Mutating a minibinder against a Verrucomicrobiota pyrophosphokinase

The target is 2-amino-4-hydroxy-6-hydroxymethyldihydropteridine pyrophosphokinase from Verrucomicrobiota.

Target sequence: MRAGIALGSNLGDRLANLRRARALVLAMPGVSAPVIDSRVYETEPVQSGPDAGAYLNTVIEVEYEGQPITLLDGLQHIEAELGRPSKRPRNAPRTIDLDILYAGNLVLSNEEVVIPHPRLHQRRFVLTPLADIRPDLILPGQQLPVSTLLSALIDPSGVELYSENWI

Starting binder: SNLTRAELRAEFRRMLRPALMDEASEAEVDRIVDRAMELVEARTYASSRELFDAFLEDNPQYDNPVMSTFWYSVFVLVNA

In silico complex, binder last:
């Protein structure tokens, strides 16, 4: 199935963090080509702590064969490894955030996993890069394509192109 | 998993090569893959951390996030 994964970073070398996370995702069991990458966008965080910077955000789409919970657990492992320190204040900068946007036509909502993500389709920093690669996609639970959702969006967040090529 | 030994080794190599990017020689990649085969053939592990710690006993230079994620992927694959 095709799986959409959102990547975000607001700490250190943000592009290097995105590249490293992408490489680790592609190495996961059950993940394969074809890989489709969006451009990279810069956004301001919604809630900023004293050390918070602007995010870089991107989306990749991969082929995935396996259980949705296994994909989620693998992404959480990558976040934990790249995101160490041993203690993190609320709203602290993050080396990497990895979220499942969709996995085929699956609609899963339980205490362990929610796919598609319940709120990211309402966020400009998600819809902008997703529209680069899948403008005509109708997400499960939505009636309109990504490009139309983006045009109608009521998210005031600024999102600007940062890099056209980041691989 | 129903992978043959050769298929399992090939999958370990696939998982390791991109995760190291261009930082390791072919010989070093093969050495780590062969060690992974040896460890998983010798016993089962209760966690990916236990498996990684077994590798780190003789390879302490690899205590980093890339290798941690590779060994997590090995653990997931062999326990699928």
């Amino acid at each position: 199935m095709r799986a959409g994964i959102a990547l975000g970073s607001n700490l250190g070398d943000r592009l290097a963090n995105l590249r490293r996370a992408r490489a680790l995702v592609l190495a996961m069991p059950g993940v394969s080509a074809p890989v489709i990458d969006s451009r990279v966008y810069e956004t301001e965080p919604v809630q900023s702590g004293p050390d918070a910077g602007a995010y870089l955000n991107t989306v990749i789409e991969v082929e995935y064969e396996g259980q949705p919970i296994t994909l989620l657990d693998g992404l959480q492992h990558i976040e934990a490894e790249l995101g160490r320190p041993s203690k993190r204040p609320r709203n602290a900068p993050r080396t990497i955030d990895l979220d499942i946007l969709y996995a085929g036509n699956l609609v899963l909502s339980n205490e362990e996993v929610v796919i598609p993500h319940p709120r990211l389709h309402q966020r400009r920093f998600v819809l902008t890069p997703l529209a680069d690669i899948r403008p005509d996609l109708i997400l499960p639970g939505q009636q309109l394509p990504v490009s139309t959702l983006l045009s109608a969006l009521i998210d005031p967040s600024g999102v600007e192109l940062y890099s056209e090529n980041w691989i | 998993s129903n992978l043959t030994r050769a298929e399992l080794r090939a999958e370990f190599r696939r998982m390791l090569r991109p995760a190291l990017m261009d930082e390791a020689s072919e010989a070093e990649v093969d050495r780590i893959v062969d060690r992974a085969m040896e460890l998983v053939e010798a016993r089962t592990y209760a966690s990916s951390r236990e498996l990684f710690d077994a590798f780190l006993e003789d390879n302490p230079q690899y205590d980093n996030p890339v290798m941690s994620t590779f060994w997590y992927s090995v653990f997931v694959l062999v326990n699928a």

Every structure here, and every gain, loss or tie in binding, is a computed estimate rather than a measurement.

The first step makes two mutations in the binder's helix 4, Trp71→Phe and Ser73→Tyr. Trp71 has no lasting contact with the target, while Ser73 rests against target Pro29. The variant's predicted grip is tighter than before. Tyr73 lies across target Ala27, Met28 and Pro29 and hydrogen-bonds to the backbone of Leu24, and binder Arg14 adds a bond to the Ala27 backbone. Phe71 makes no steady contact, so the tyrosine's reach is the likelier cause, though the pairing leaves this unproven. Both mutations enter the template, the best design so far, on which each new step builds.

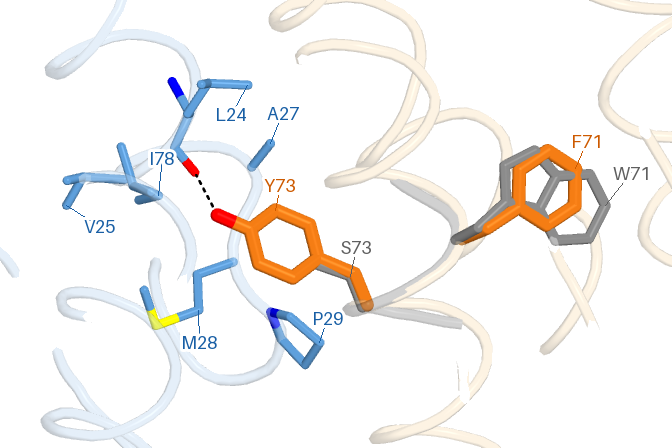
Ser73→Tyr and Trp71→Phe with target Leu24, Ala27, Met28 and Pro29, showing old side chains in gray, new ones in orange and target residues in blue. Here and below, any dashes link polar atoms that lie close in one sampled model; only those that persist from model to model count as bonds in the text.

Next, Tyr73→Met replaces the ring that spans target Ala27 to Pro29 and bonds to Leu24. This likely makes a looser binder than the template. Met73 keeps target Met28 and Pro29 and reaches Ile78, but loses Ala27 and the hydrogen bond. A flexible chain probably covers this patch less well than a broad, rigid ring. Tyr73 stays.

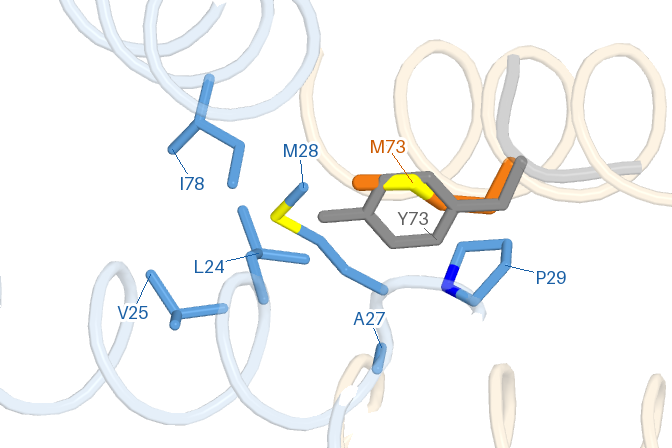
Tyr73→Met with target Leu24, Ala27, Met28, Pro29 and Ile78.

Tyr72→Asp and Leu77→Tyr come together, both in helix 4. Tyr72 leans on target His77, and binder Leu77 only grazes target Pro29. I'd call the pair a heavy loser for predicted binding. No reliable bound arrangement emerges, so there are no new contacts to read. Trading a ring for a short, charged group may be costly, or the added bulk at 77 may not fit. Neither mutation is kept.

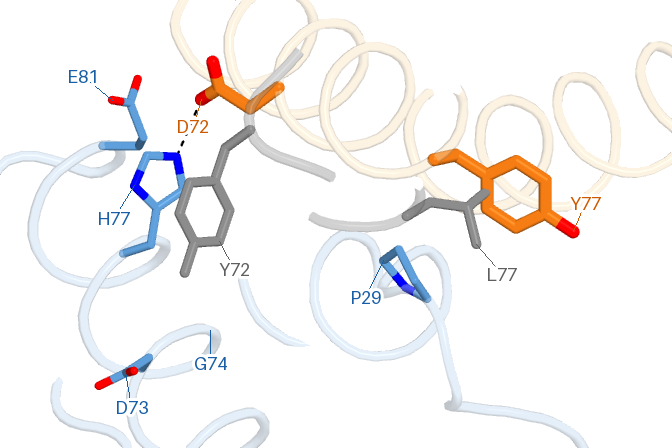
Tyr72→Asp and Leu77→Tyr with target Pro29, Gly74 and His77.

Glu11→Arg reverses a charge in helix 1, where the glutamate just brushes target Pro29. Against the template, it likely ties on binding. Arg11 finds no stable partner. Binder Pro18 now meets target Ala27, while binder Arg14 loses its hydrogen bonds to the backbone of target Leu26, Ala27 and Met28. The tie suggests that those bonds can be spared or offset. The template is unchanged.

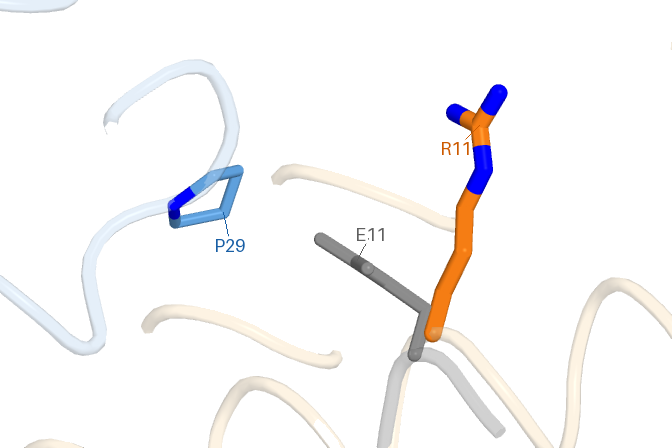
Glu11→Arg with target Pro29.

The next step combines Ala19→Trp in helix 1 with Thr69→Gln in helix 4. Ala19 has a backbone hydrogen bond to target Arg20, and Thr69 sits against target Leu24 and His77, hydrogen-bonding to the latter. With these mutations, the complex is predicted to form about as readily. Trp19 exchanges the Arg20 bond for contact with target Ala23 and Ala27. Gln69 keeps the threonine's partners and adds packing and a backbone bond with target Ile78. Extra contacts need not mean better predicted binding, and neither mutation is adopted.

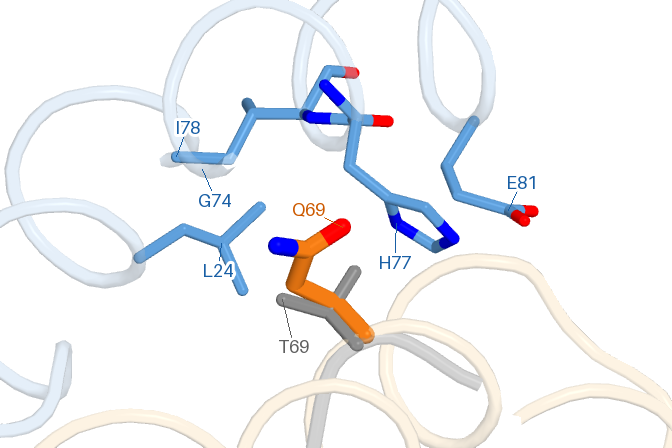
Thr69→Gln with target Leu24, His77 and Ile78.

Tyr72→Met changes only the binder residue whose ring lies against target His77. The variant's modelled grip is looser than the template's. Met72 still touches His77, so the partner is the same, but a flat aromatic face probably suits the histidine ring better than a slender chain does. Tyr72 stays.

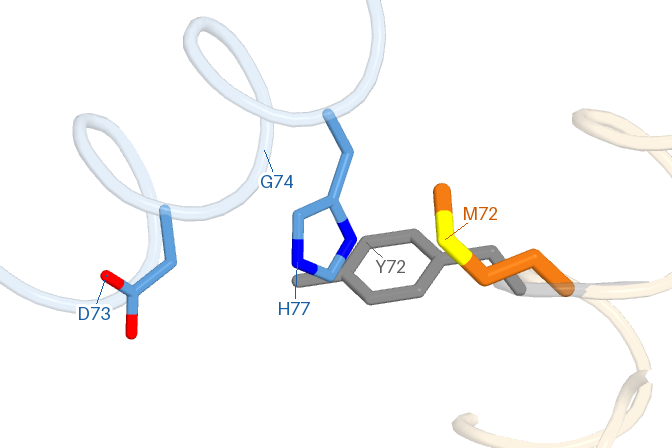
Tyr72→Met with target Asp73, Gly74 and His77.

Glu23→Gln and Arg49→Ile each remove a binder charge. Glu23, in a loop, has marginal contact with target Arg20, and Arg49, in helix 3, sits near the like-charged target Arg84. The pair likely makes the binder neither tighter nor looser. Gln23 remains marginal, and Ile49 holds no contact with the target. Relieving the apparent repulsion brings no clear benefit, perhaps because both positions are peripheral. The template stands.

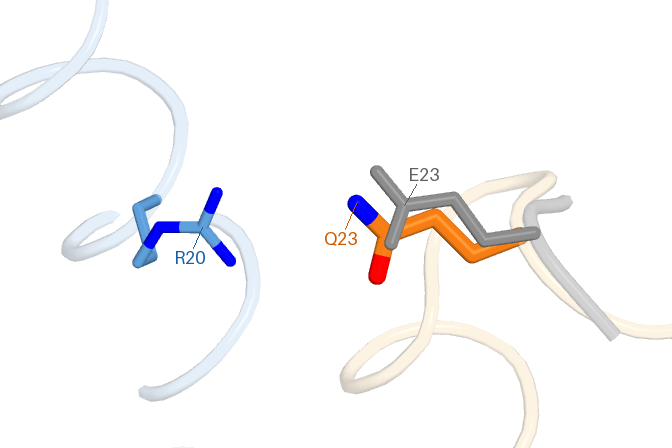
Glu23→Gln with target Arg20.

Arg14→Asn and Tyr73→Val shorten two side chains that meet the same stretch of target. Arg14 bonds to the backbone of Leu26 through Met28, while Tyr73 bonds to Leu24 and covers Ala27 through Pro29. I'd expect this pair to be a big loser for binding. Asn14 loses touch with the target, Val73 retains only Pro29, and the binder shifts. A new salt bridge from binder Asp63 to target Arg84 does not rescue it. Losing the ring fits the earlier methionine result, but the asparagine may share the blame. Both are discarded.

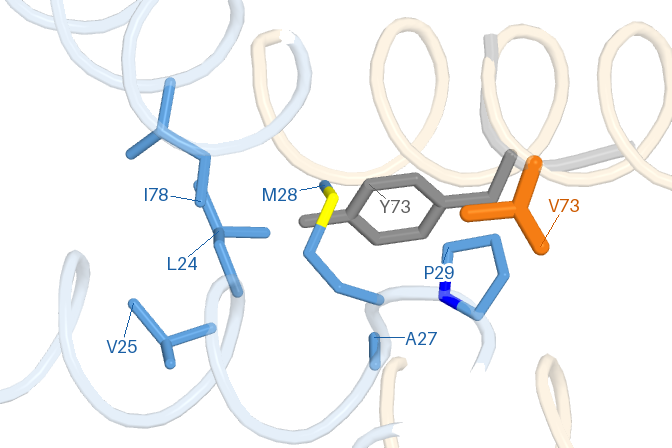
Tyr73→Val with target Leu24, Ala27, Met28 and Pro29.

Met15→Phe in helix 1 is paired with Thr69→Glu. Met15 rests on target Pro29, and Thr69 contacts target Leu24 and bonds to His77. Against the template, the variant likely loses by a wide margin. It has no dependable modelled placement on the target. Glutamate would bring negative charge near the nonpolar Leu24 and acidic Glu81 of the target, and phenylalanine may be too rigid for its spot. The two effects cannot be separated, and neither mutation is kept.

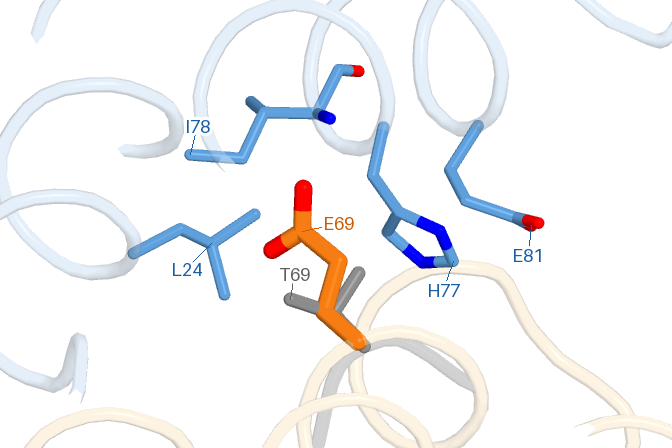
Thr69→Glu, overlaid on the template's pose, with target Leu24, His77, Ile78 and Glu81.

Val66→Ala and Tyr72→Arg alter helix 4 where it touches target Arg20 and His77, respectively. Upon these mutations, the complex is predicted to form far less readily. Again the binder finds no trustworthy position. Every replacement of Tyr72 so far accompanies a loss, which points to a need for the ring, though trimming Val66 could also contribute. The template keeps both residues.

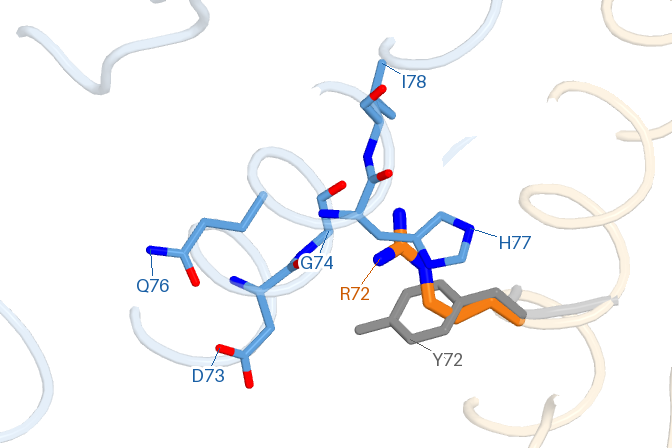
Tyr72→Arg, overlaid on the template's pose, with target Asp73, Gly74, Gln76 and His77.

Pro18→Val changes a helix 1 residue that scarcely reaches target Ala23. The variant's computed grip is tighter than before. Val18 settles against target Leu26 and Ala27, and binder Leu77 now packs against target Pro29. A branched hydrocarbon plausibly suits this nonpolar surface, and removing proline restores a backbone NH that may steady the helix. Val18 joins the template.

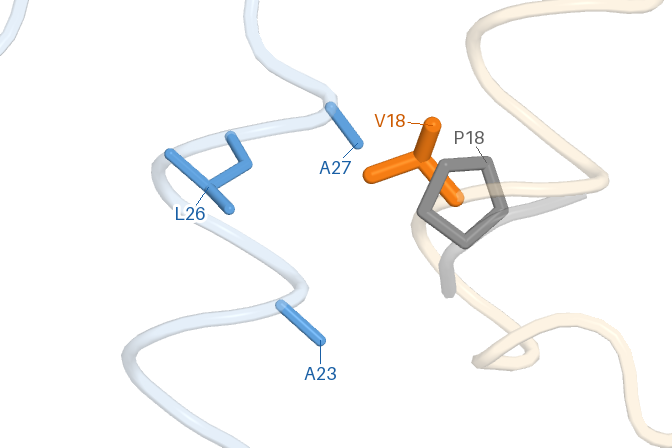
Pro18→Val with target Ala23, Leu26 and Ala27.

Met15→Phe returns, now with Ala19→Gly. The original residues supply packing against target Pro29 and a backbone bond to target Arg20. The pair likely makes a much looser binder. Phe15 still meets Pro29, but Gly19 loses the Arg20 bond and only skims target Ala23. Binder Met21, Val66 and Tyr73 also lose packing with target Ala23, Arg20 and Leu24, respectively. Glycine may loosen helix 1, and Phe15 is suspect after appearing in two large losses, though it is never tried alone. Both are dropped.

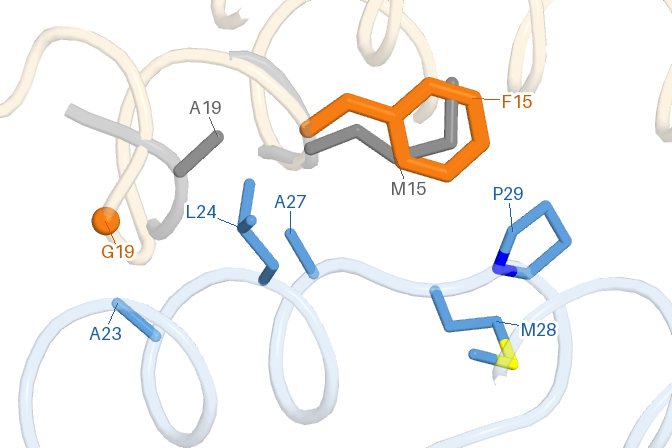
Met15→Phe and Ala19→Gly with target Ala23, Ala27 and Pro29.

Thr69→Asn puts an amide where the threonine sits against target Leu24 and His77. I'd call it neutral for predicted binding. Asn69 packs with target Leu24, Ile78 and Glu81 and hydrogen-bonds to His77, while binder Glu23 gains a salt bridge to target Arg20. Together with the glutamine variant, this suggests that position 69 accepts various uncharged polar side chains. Thr69 remains.

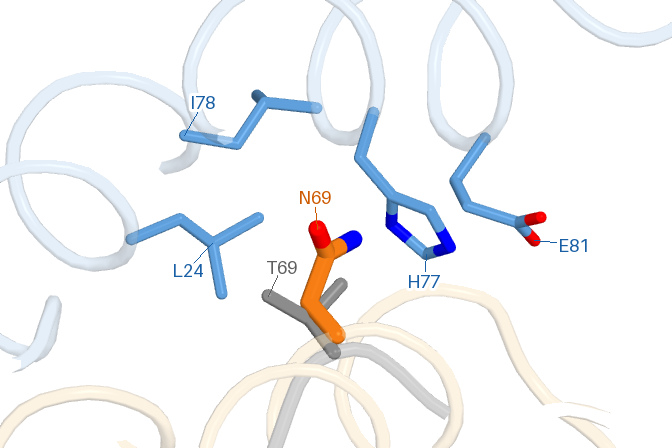
Thr69→Asn with target Leu24, His77, Ile78 and Glu81.

Ser68→Asp changes a helix 4 residue that touches and hydrogen-bonds to target Glu81. Against the template, it likely ties. Asp68 bonds to target His77 instead, while its negative charge stays close to Glu81. The new bond may offset the lost one and the repulsion. Ser68 is retained.

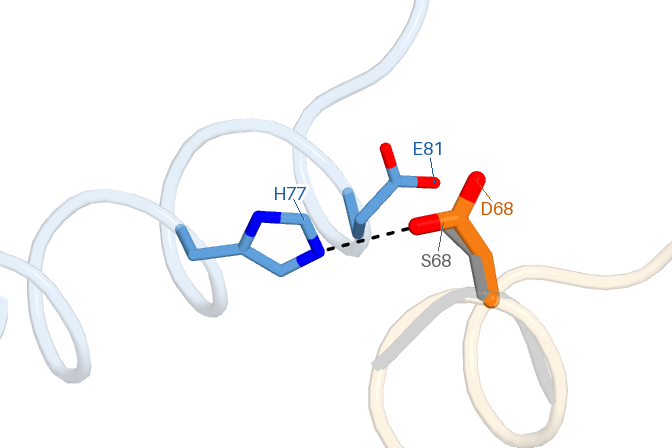
Ser68→Asp with target His77 and Glu81.

Tyr73→Phe removes the hydroxyl from the residue that bonds to the target's Leu24 backbone and packs against Leu24, Ala27, Met28 and Pro29. The complex is predicted to form about as readily. Phe73 loses the bond, keeps all that packing and adds target Ile78. Since methionine does worse here, the ring appears to matter more than the hydroxyl. The template keeps Tyr73.

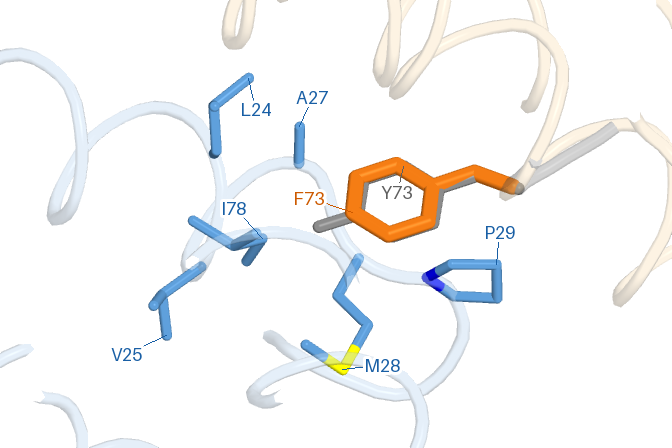
Tyr73→Phe with target Leu24, Ala27, Met28, Pro29 and Ile78.

The best design overall carries Pro18→Val, Trp71→Phe and Ser73→Tyr. It has a confidently modelled interface and is predicted to bind far better than the starting binder.

Final binder: SNLTRAELRAEFRRMLRVALMDEASEAEVDRIVDRAMELVEARTYASSRELFDAFLEDNPQYDNPVMSTFFYYVFVLVNA

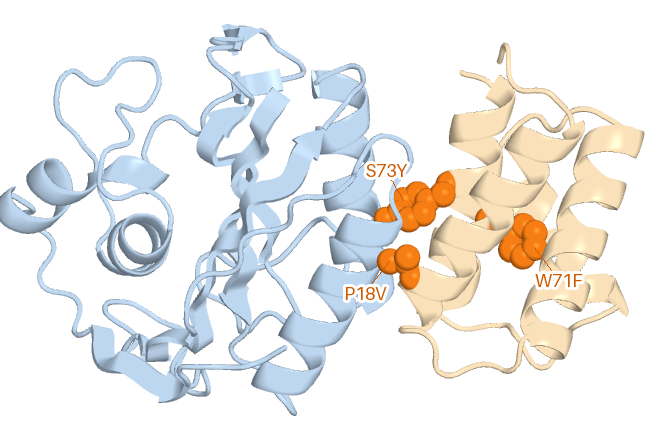
The final complex, with the target in pale blue, the binder in pale orange and the side chains that differ from the start as orange spheres.

On this target, the predictions favor well-fitted nonpolar packing from binder helices 1 and 4. They favor an aromatic ring at 73, tyrosine or phenylalanine, over target Leu24 and Ala27 through Pro29, along with tyrosine at 72 against target His77 and valine at 18 against target Leu26 and Ala27. Position 69 accommodates uncharged polar residues, and 68 accepts serine or aspartate. Binder Arg14, Met15, Ala19 and Val66 also line the interface and are sensible to keep, although none is mutated alone.

The predictions argue most directly against replacing the ring at 72 or 73 with methionine. Charge at 69 or 72, valine at 73, phenylalanine at 15 and glycine at 19 call for caution, since each appears in large losses alongside another mutation. Changing peripheral charges at 11, 23 and 49 offers no predicted gain.